# Fitting an antibody Fv to an arginine-rich site

This site asks a binder to accommodate charge and hydrophobic surface side by side: arginines that are costly to bury without polar partners lie next to a helix face of valine, leucine and glycine. The target is a DUF6894 domain-containing protein from Methylobacterium.

Target sequence: MPRRLYRFHCLGGGDAVFDLRGRWLSSIREVRQHADRVALGLMTGVGSQDWTVWAVDVRDAAGRPVLFRAFTAVRVDGERA

Starting Fv: VH: QVQLQESGPGLVKPSETLSLTCTVSGFSISFYDLHWVRQAPGKGLEWLGVIEADGNPYYNTPFTSRLTISVDTSKNQFSLKLSSVTAADTAVYYCARSFMSPADHWGQGTLVTVSS VL: EIVLTQSPDFQSVTPKEKVTITCRASQSIEIAVHWYQQKPDQSPKLLIKHAKTLESGIPSRFSGSGSGTDFTLTINSLEAEDAATYYCQQDYDDEYTFGQGTKLEIK

Predicted starting complex, target first:
Amino acid sequence: MPRRLYRFHCLGGGDAVFDLRGRWLSSIREVRQHADRVALGLMTGVGSQDWTVWAVDVRDAAGRPVLFRAFTAVRVDGERA
Amino acid sequence: QVQLQESGPGLVKPSETLSLTCTVSGFSISFYDLHWVRQAPGKGLEWLGVIEADGNPYYNTPFTSRLTISVDTSKNQFSLKLSSVTAADTAVYYCARSFMSPADHWGQGTLVTVSS
Amino acid sequence: EIVLTQSPDFQSVTPKEKVTITCRASQSIEIAVHWYQQKPDQSPKLLIKHAKTLESGIPSRFSGSGSGTDFTLTINSLEAEDAATYYCQQDYDDEYTFGQGTKLEIK
């Protein structure tokens, strides 16, 4: 399966954390799993704040939308061991 | 408080395997990309490799045949193994983390000397 | 493989001068360049991320610019504490390579 470049921008309430490097992934399942890891990493790594308006806006290498994942929908499923 | 700390033997014999552990606190390693970087005495920084949060490792090209990076999430640790070492592998070794790059927290570094 | 070449390798500078360090990539890396400061016997310290974004806690006399292949770190009005070695680093691909470093000393 060919790997493609995806960028995982986090947006909320006029604030942004841009993913300028991106990540090379080979399936939409990997893209969704990584989006969830990004959201959880931000929520657990940055002190207490209101994440309810935040989402991961996943784009491909050409900047086209791929996936939009609200932080409030994210679960700890699929956490690697 | 985010902390990373390298540990392992300070002296390794030529042809043997260099093995280091980075113990972290203040964050869960399962959400971060985890790097090893080294610096030979008097020389510049050399990136060795990363293990990404999803478990995929990527190594600097000269090291692809000798380097292994692995994670133990139950111990909040990740490790480096560098096989077939020579005196050229003498360096200070740093561990570091990144989240959506670049590396923002570094260990203090540990000197490893390769000598018989 | 992406190679980063810094210039100069070494510079002796006077306090309050403006200092410019360049980093040239062997191919376009967009804005995927970061700048680190390293003082003797210390770990590297992140100064600038993504070519121009100042890291929290870094003095405003530091700035970065560039995109594509040519990048610059500027220190406006150098202070004595800025004597250090400076590295650019790229993370455009899966190899997070560093430039060879630029050492600044105070005259």
């Amino acid at each position: 399966m060919p790997r493609r470049l995806y960028r995982f921008h986090c947006l909320g309430g006029g604030d942004a954390v841009f993913d300028l490097r991106g990540r090379w992934l080979s399936s939409i399942r990997e893209v969704r799993q990584h989006a969830d890891r990004v959201a959880l990493g931000l929520m657990t790594g940055v002190g207490s704040q209101d994440w309810t308006v935040w989402a991961v806006d996943v784009r491909d290498a050409a900047g086209r939308p791929v996936l939009f994942r609200a932080f409030t929908a994210v679960r700890v499923d699929g956490e690697r061991a | 408080q985010v902390q990373l700390q390298e540990s392992g033997p300070g002296l390794v014999k030529p042809s043997e395997t260099l093995s280091l552990t980075c113990t972290v606190s203040g964050f869960s390693i399962s959400f971060y990309d985890l790097h090893w970087v080294r610096q030979a005495p008097g020389k510049g920084l050399e990136w060795l490799g990363v293990i990404e949060a999803d478990g995929n490792p990527y190594y600097n090209t000269p090291f692809t045949s000798r380097l292994t990076i692995s994670v133990d999430t139950s111990k909040n640790q990740f490790s480096l193994k560098l096989s077939s070492v020579t005196a050229a592998d003498t360096a200070v070794y740093y561990c570091a983390r990144s989240f959506m790059s670049p590396a923002d927290h570094w260990g203090q570094g540990t000197l490893v000397t390769v000598s018989s | 493989e992406i190679v980063l070449t810094q210039s100069p390798d070494f510079q002796s500078v006077t306090p309050k001068e403006k200092v410019t360090i360049t980093c040239r990539a062997s191919q376009s890396i967009e804005i995927a360049v970061h700048w680190y400061q390293q003082k003797p016997d210390q770990s590297p310290k992140l100064l600038i991320k993504h070519a121009k974004t100042l890291e929290s806690g870094i003095p405003s006399r530091f700035s970065g610019s560039g995109s594509g292949t040519d990048f610059t770190l500027t220190i406006n009005s150098l202070e004595a504490e800025d004597a250090a070695t400076y590295y650019c680093q790229q993370d455009y691909d899966d190899e997070y390579t560093f430039g060879q470093g630029t050492k600044l000393e105070i005259k």

All structures and effects here are computed predictions rather than measurements. H: and L: mark the binder's heavy and light chains, and unprefixed residues belong to the target. Numbering is sequential along each chain. Each mutant is built from and compared with the reference, the best design so far.

## Mutant 1

H:p.Glu52Trp/H:p.Met100Val replaces a CDR-H2 glutamate salt-bridged to Arg21 and Arg23, and a CDR-H3 methionine resting against Cys10, Val17, Asp19 and Val38. The mutant is predicted to associate less readily than the reference. It cannot be placed reliably, but losing an acid between two arginines is a plausible cost.

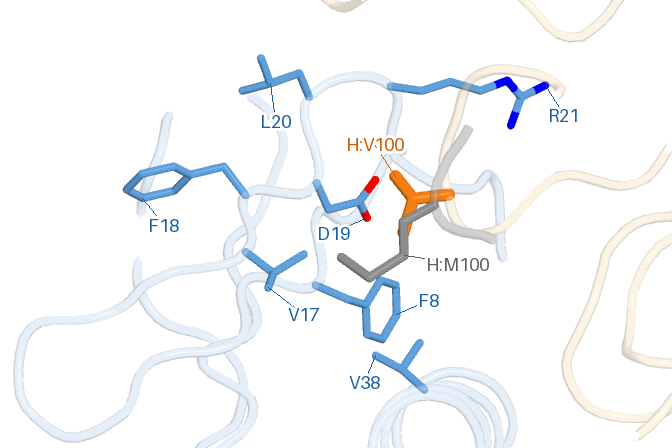
H:p.Met100Val overlaid on the reference pose near Val17, Asp19 and Val38, with the old side chain gray, the new orange and the target blue. Throughout, dashed lines are the polar contacts of just the one model drawn; the text goes by what most predictions agree on, which may be fewer bonds.

## Mutant 2

L:p.Glu30Trp/L:p.Asp93Trp changes a CDR-L1 residue that grazes Arg7 and a CDR-L3 residue with a backbone hydrogen bond to Arg21. For this binder, the pair is expected to hinder binding. No dependable pose emerges; bulky indoles may suit this basic surface less than acids do.

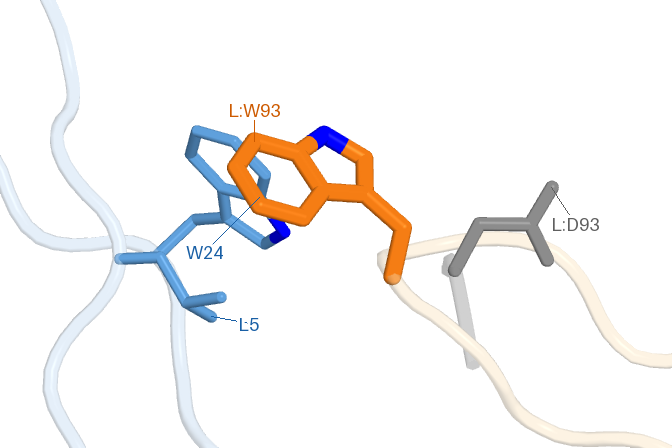
L:p.Asp93Trp overlaid on the reference pose near Leu5 and Trp24.

## Mutant 3

H:p.Asp54Gln/L:p.Tyr96Trp alters a CDR-H2 aspartate skirting Arg23, Leu25 and Arg37, and a CDR-L3 tyrosine that lies against Arg21 and hydrogen-bonds to it. Per the model, this probably impairs recognition. The geometry is uncertain, though tryptophan lacks the hydroxyl that likely helps hold Arg21.

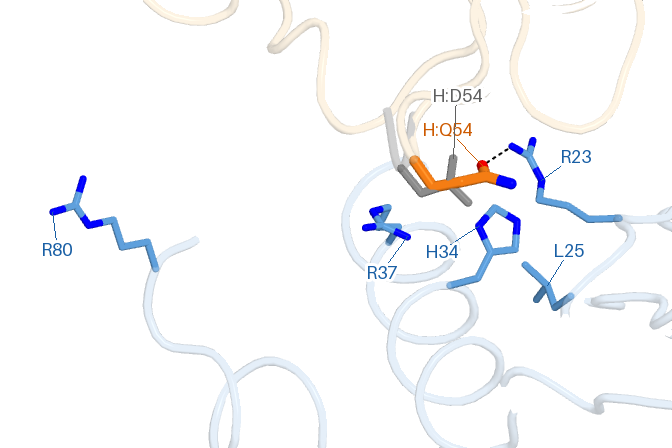
H:p.Asp54Gln near Arg23, Leu25 and Arg37.

## Mutant 4

H:p.Asp33Trp/H:p.Tyr58His/H:p.Met100Val changes, respectively, a CDR-H1 salt-bridge partner of Arg23, a CDR-H2 hydrogen-bond partner of Arg3, and the methionine against Val17 and Val38. This yields a binder predicted to grip less firmly. Without a trustworthy pose, the missing carboxylate is only one suspect.

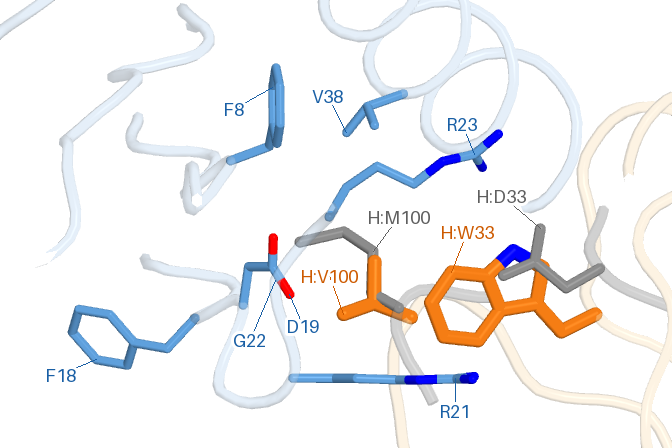
H:p.Asp33Trp/H:p.Met100Val near Asp19, Arg23 and Val38.

## Mutant 5

H:p.Glu52Arg/L:p.Tyr96Phe reverses the charge facing Arg21 and Arg23 and strips the hydroxyl from the tyrosine bonded to Arg21. If these swaps were made, binding would be expected to suffer. The complex is unresolved, but repulsion between arginines is a reasonable inference.

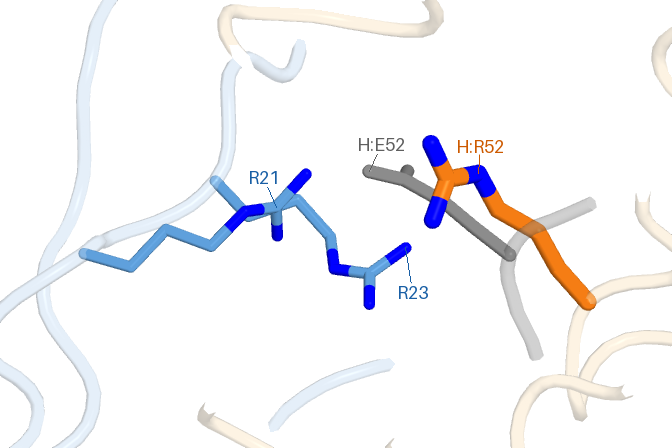
H:p.Glu52Arg near Arg21 and Arg23.

## Mutant 6

H:p.Glu52Trp/L:p.Tyr92Asp replaces the same bridging glutamate and a CDR-L3 tyrosine with no stable contact. By prediction, this mutant should bind less tightly. Its placement is again uncertain; an acid added elsewhere apparently cannot stand in for H:Glu52.

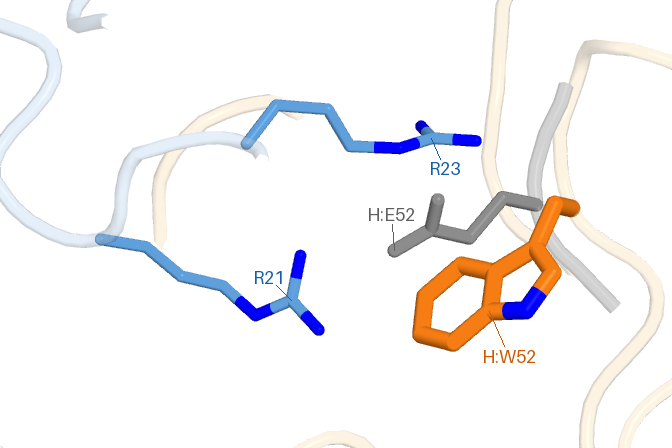
H:p.Glu52Trp near Arg21 and Arg23.

## Mutant 7

H:p.Phe31Tyr/H:p.Asp54Gly adds a hydroxyl to the CDR-H1 ring lying on Leu40 and Gly41, and removes the side chain skirting Arg23, Leu25 and Arg37. The mutant is predicted to associate far more readily and becomes the reference.

H:Tyr31 keeps those helix contacts and adds Arg37, which H:Gly54 only brushes. L:Asp91 gains a salt bridge to Arg21, while H:Met100 leaves Cys10 and Val17. Broader coverage of the helix may explain the gain, although neither swap is tested alone.

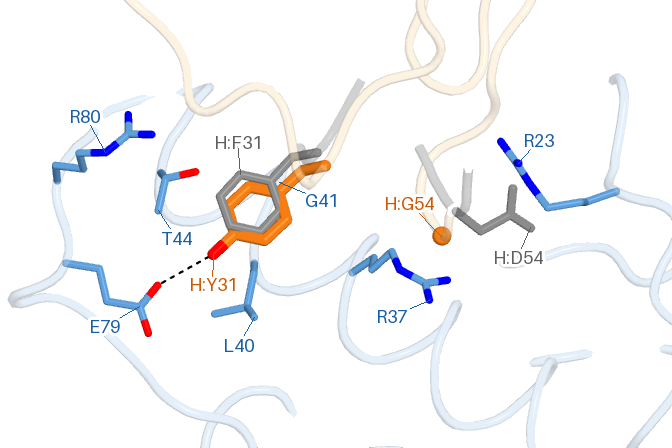
H:p.Phe31Tyr/H:p.Asp54Gly near Arg37, Leu40 and Gly41.

## Mutant 8

H:p.Ser28Met/H:p.Tyr58Val/L:p.Tyr96Trp changes a CDR-H1 serine without steady contacts, the tyrosine now grazing Arg3, and the tyrosine holding Arg21. In the model, the combination hinders binding. H:Met28 reaches Thr44, but H:Val58 and L:Trp96 disengage, and L:Asp94 loses its bridge to Arg21. The new packing probably cannot repay the losses around that arginine.

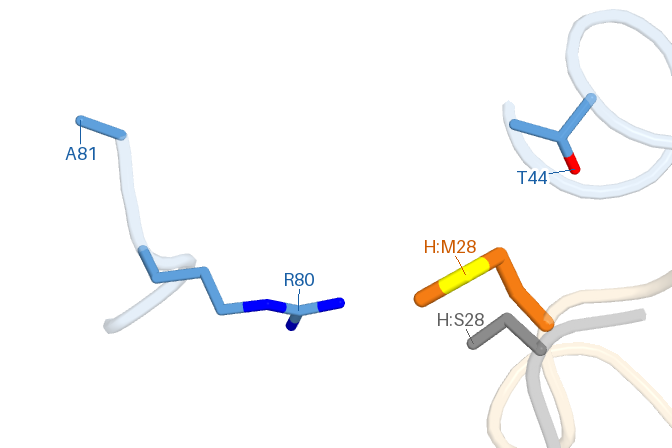
H:p.Ser28Met near Thr44.

## Mutant 9

H:p.Ala53Ser/H:p.Met100Leu alters a CDR-H2 alanine lightly touching Arg23 and Arg37, and the methionine against Asp19 and Val38. Per the model, recognition probably stays intact, and the reference stands. H:Ser53 hydrogen-bonds to both arginines, and H:Leu100 reproduces methionine's contacts. The new bonds may merely replace bonds to water.

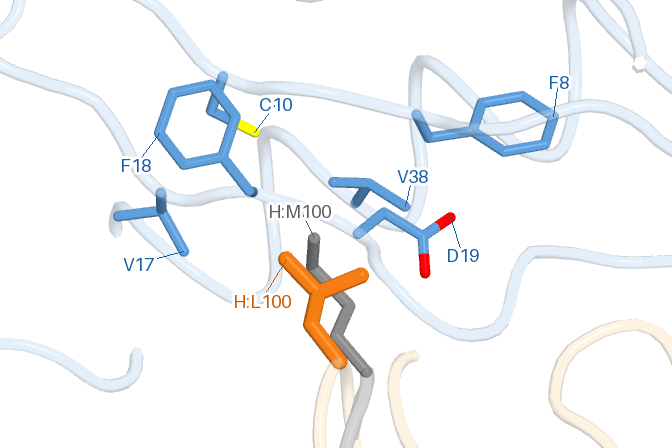
H:p.Met100Leu near Asp19 and Val38.

## Mutant 10

H:p.Tyr31His/L:p.Tyr96Asp replaces the ring covering Arg37, Leu40 and Gly41, and the ring holding Arg21. The resulting binder is predicted to grip far less firmly. No reliable pose remains, perhaps because smaller, more polar residues weaken the packing in both regions at once.

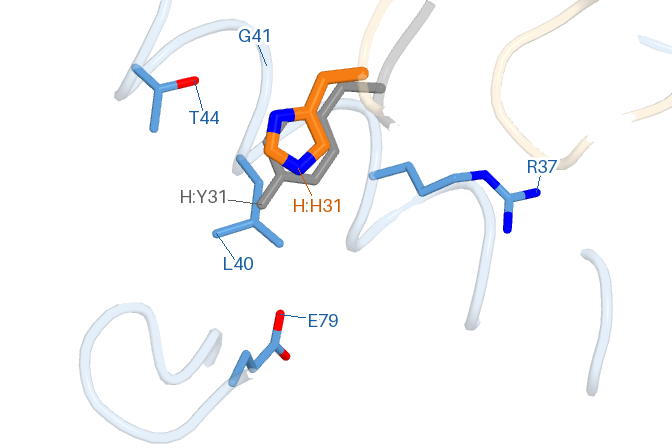
H:p.Tyr31His near Arg37, Leu40 and Gly41.

## Mutant 11

H:p.Ser28Asp/L:p.His50Leu changes the non-contacting serine and a CDR-L2 histidine resting on Leu20. With these swaps, predicted binding would be severely compromised. H:Asp28 finds no partner, and L:Leu50 still meets Leu20. L:Asp91 loses its Arg21 salt bridge, while H:Ala53 gains a backbone bond to Arg23 and H:Tyr58 settles against Arg3. These mixed changes do not explain so large a drop.

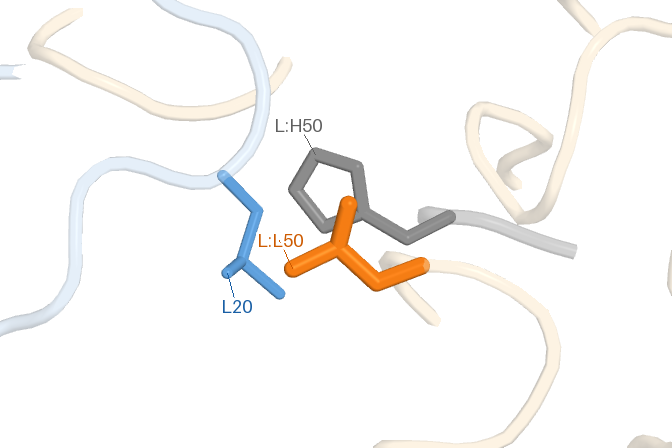
L:p.His50Leu near Leu20.

## Mutant 12

H:p.Tyr31Val/H:p.Gly54Glu/H:p.Phe99Leu replaces the helix-covering tyrosine, the glycine brushing Arg37, and a CDR-H3 phenylalanine lying across Val38, Gly41 and Leu42. This mutant is expected to bind far less tightly.

H:Val31 retains only Arg37, and H:Leu99 merely skims the helix. H:Glu54 bridges Arg23 and Arg37, but the bridges from H:Glu52 to Arg23 and L:Asp94 to Arg3 disappear. Lost helix packing probably outweighs the rearranged charge pairs.

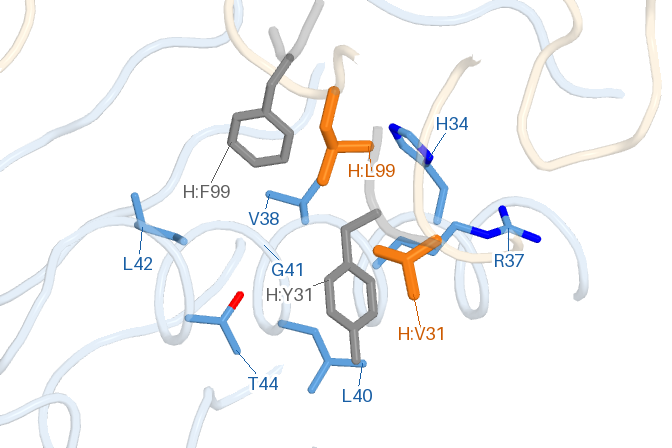
H:p.Tyr31Val/H:p.Phe99Leu near Arg37, Val38 and Gly41.

## Mutant 13

H:p.Ser28Lys/L:p.Asp93Asn alters the non-contacting serine and the aspartate with a backbone bond to Arg21. The mutant is predicted to associate about as readily as the reference, which stays. H:Lys28 grazes Asp77 and Gly78. L:Asn93 keeps the backbone bond, which presumably needs no charge, although Arg21 loses its L:Asp94 bridge and L:Tyr96 packing.

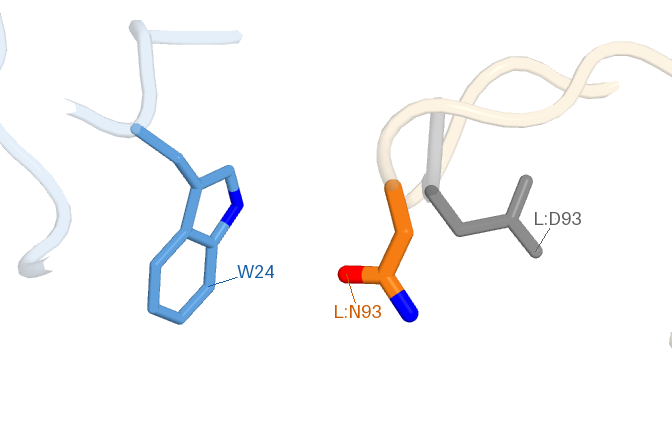
L:p.Asp93Asn near Trp24.

## Mutant 14

H:p.Gly54Glu/H:p.Phe99Leu/L:p.Asp94Tyr changes the glycine by Arg37, the phenylalanine on the helix, and a CDR-L3 aspartate bridging Arg3 and Arg21. Together, the swaps are computed to hinder binding. H:Glu54 pairs with Arg23 and H:Leu99 preserves the helix contacts, but L:Tyr94 makes only glancing contact and L:Asp93 loses its Arg21 bond. A looser CDR-L3 may be responsible.

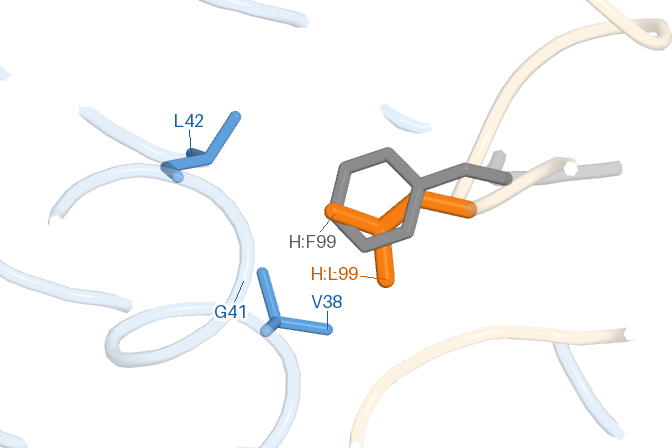
H:p.Phe99Leu near Val38, Gly41 and Leu42.

## Mutant 15

H:p.Ser30Ala/H:p.Phe99Leu/H:p.Met100Leu alters a CDR-H1 serine grazing Arg37 and the CDR-H3 pair covering Asp19, Val38, Gly41 and Leu42. Per the model, this probably enhances recognition, and the mutant becomes the reference.

H:Ala30 still grazes Arg37, H:Leu99 keeps only Val38, and H:Leu100 adds Val17. H:Tyr32 now rests on Gly41 and hydrogen-bonds to its backbone, while H:Ala53 gains a backbone bond to Arg23. L:Asp94 loses its Arg3 bridge. The loops may seat better together, but no single swap earns the credit: both leucines have appeared before in mutants that brought no gain.

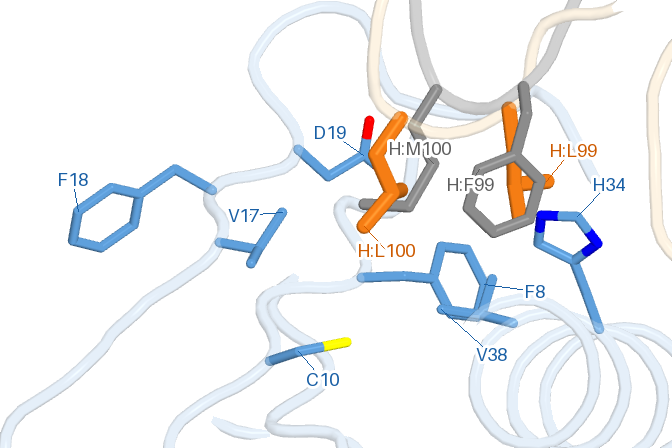
H:p.Phe99Leu/H:p.Met100Leu near Val17, Asp19 and Val38.

## Mutant 16

H:p.Ile29Val/H:p.Gly54Glu trims a non-contacting CDR-H1 residue and replaces the glycine brushing Arg37. This yields a binder predicted to grip about as firmly, so the reference stays. H:Glu54 bridges Arg23 while H:Ala53 loses its bond to that arginine, possibly an even trade.

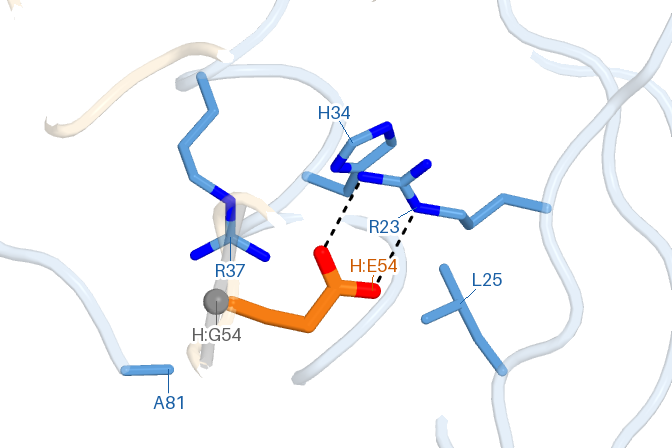
H:p.Gly54Glu near Arg23 and Arg37.

## Mutant 17

H:p.Ala53Ser/L:p.Asp94Tyr changes the alanine bonded to Arg23 and an aspartate now only grazing Arg21. Predicted binding would be essentially untouched, and neither swap is kept. H:Ser53 bonds to Arg37 instead, L:Tyr94 lies against Arg3 and hydrogen-bonds to it, and H:Leu99 reaches Gly41 and Leu42. Unlike in mutant 14, L:Asp94 has no salt bridges to lose, which may explain the tolerance.

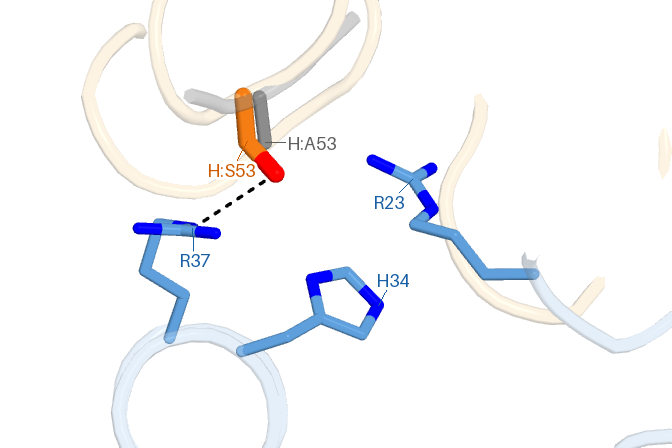
H:p.Ala53Ser near Arg23, His34 and Arg37.

## Mutant 18

H:p.Gly54Glu/H:p.Ser98Gln/L:p.Ile31Leu alters the glycine by Arg37, a non-contacting CDR-H3 serine, and a CDR-L1 isoleucine brushing Leu20. By prediction, this mutant should bind about as well as the reference, and it is not carried forward. H:Glu54 bridges Arg23 and Arg37, while H:Gln98 and L:Leu31 make no lasting contact. H:Leu99 adds Gly41 and Leu42, but H:Ala53 loses its Arg23 bond. That loss and the cost of desolvating glutamate may cancel the gains.

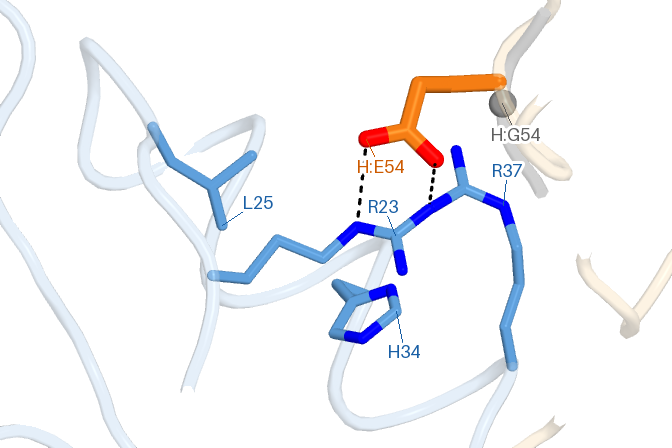
H:p.Gly54Glu near Arg23, Leu25 and Arg37.

## What the target wants

The best design is mutant 15, carrying H:p.Ser30Ala/H:p.Phe31Tyr/H:p.Asp54Gly/H:p.Phe99Leu/H:p.Met100Leu. Its interface is confidently modelled, and it is predicted to bind far better than the start.

Final Fv: VH: QVQLQESGPGLVKPSETLSLTCTVSGFSIAYYDLHWVRQAPGKGLEWLGVIEAGGNPYYNTPFTSRLTISVDTSKNQFSLKLSSVTAADTAVYYCARSLLSPADHWGQGTLVTVSS VL: EIVLTQSPDFQSVTPKEKVTITCRASQSIEIAVHWYQQKPDQSPKLLIKHAKTLESGIPSRFSGSGSGTDFTLTINSLEAEDAATYYCQQDYDDEYTFGQGTKLEIK

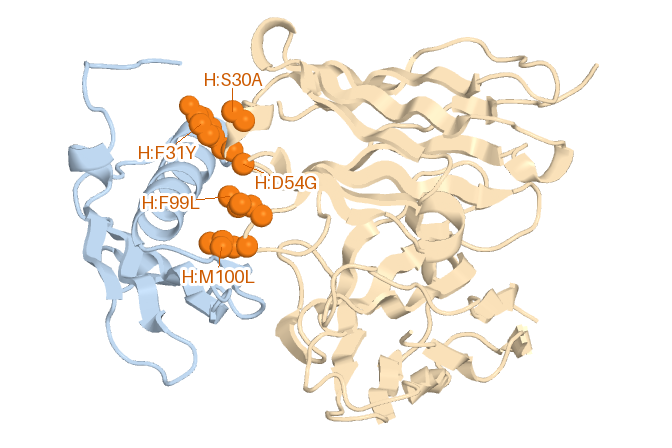
The final complex, with the target pale blue, the binder pale orange and side chains that differ from the start as orange spheres.

The predictions favor acids and tyrosines around the target's arginines: H:Asp33 and H:Glu52 at Arg23, L:Asp91 and L:Tyr96 at Arg21, and H:Tyr58 at Arg3. L:Asp93 adds a backbone bond that asparagine can also supply.

On the helix, they favor the aromatic rings of H:Tyr31 and H:Tyr32 over Gly41, where the absence of a side chain allows a close approach, with H:Arg97 bonding to the Gly45 backbone. Substantial hydrophobic side chains, here H:Leu99 and H:Leu100, cover Val38 and Val17.

They disfavor replacing H:Asp33, H:Glu52 or L:Tyr96, shrinking H:Tyr31, and the pair H:p.Ser28Asp/L:p.His50Leu. Extra hydrogen bonds or salt bridges from H:Ser53 or H:Glu54 bring no evident predicted gain. Because every mutant combines swaps, these preferences for individual positions remain inferences.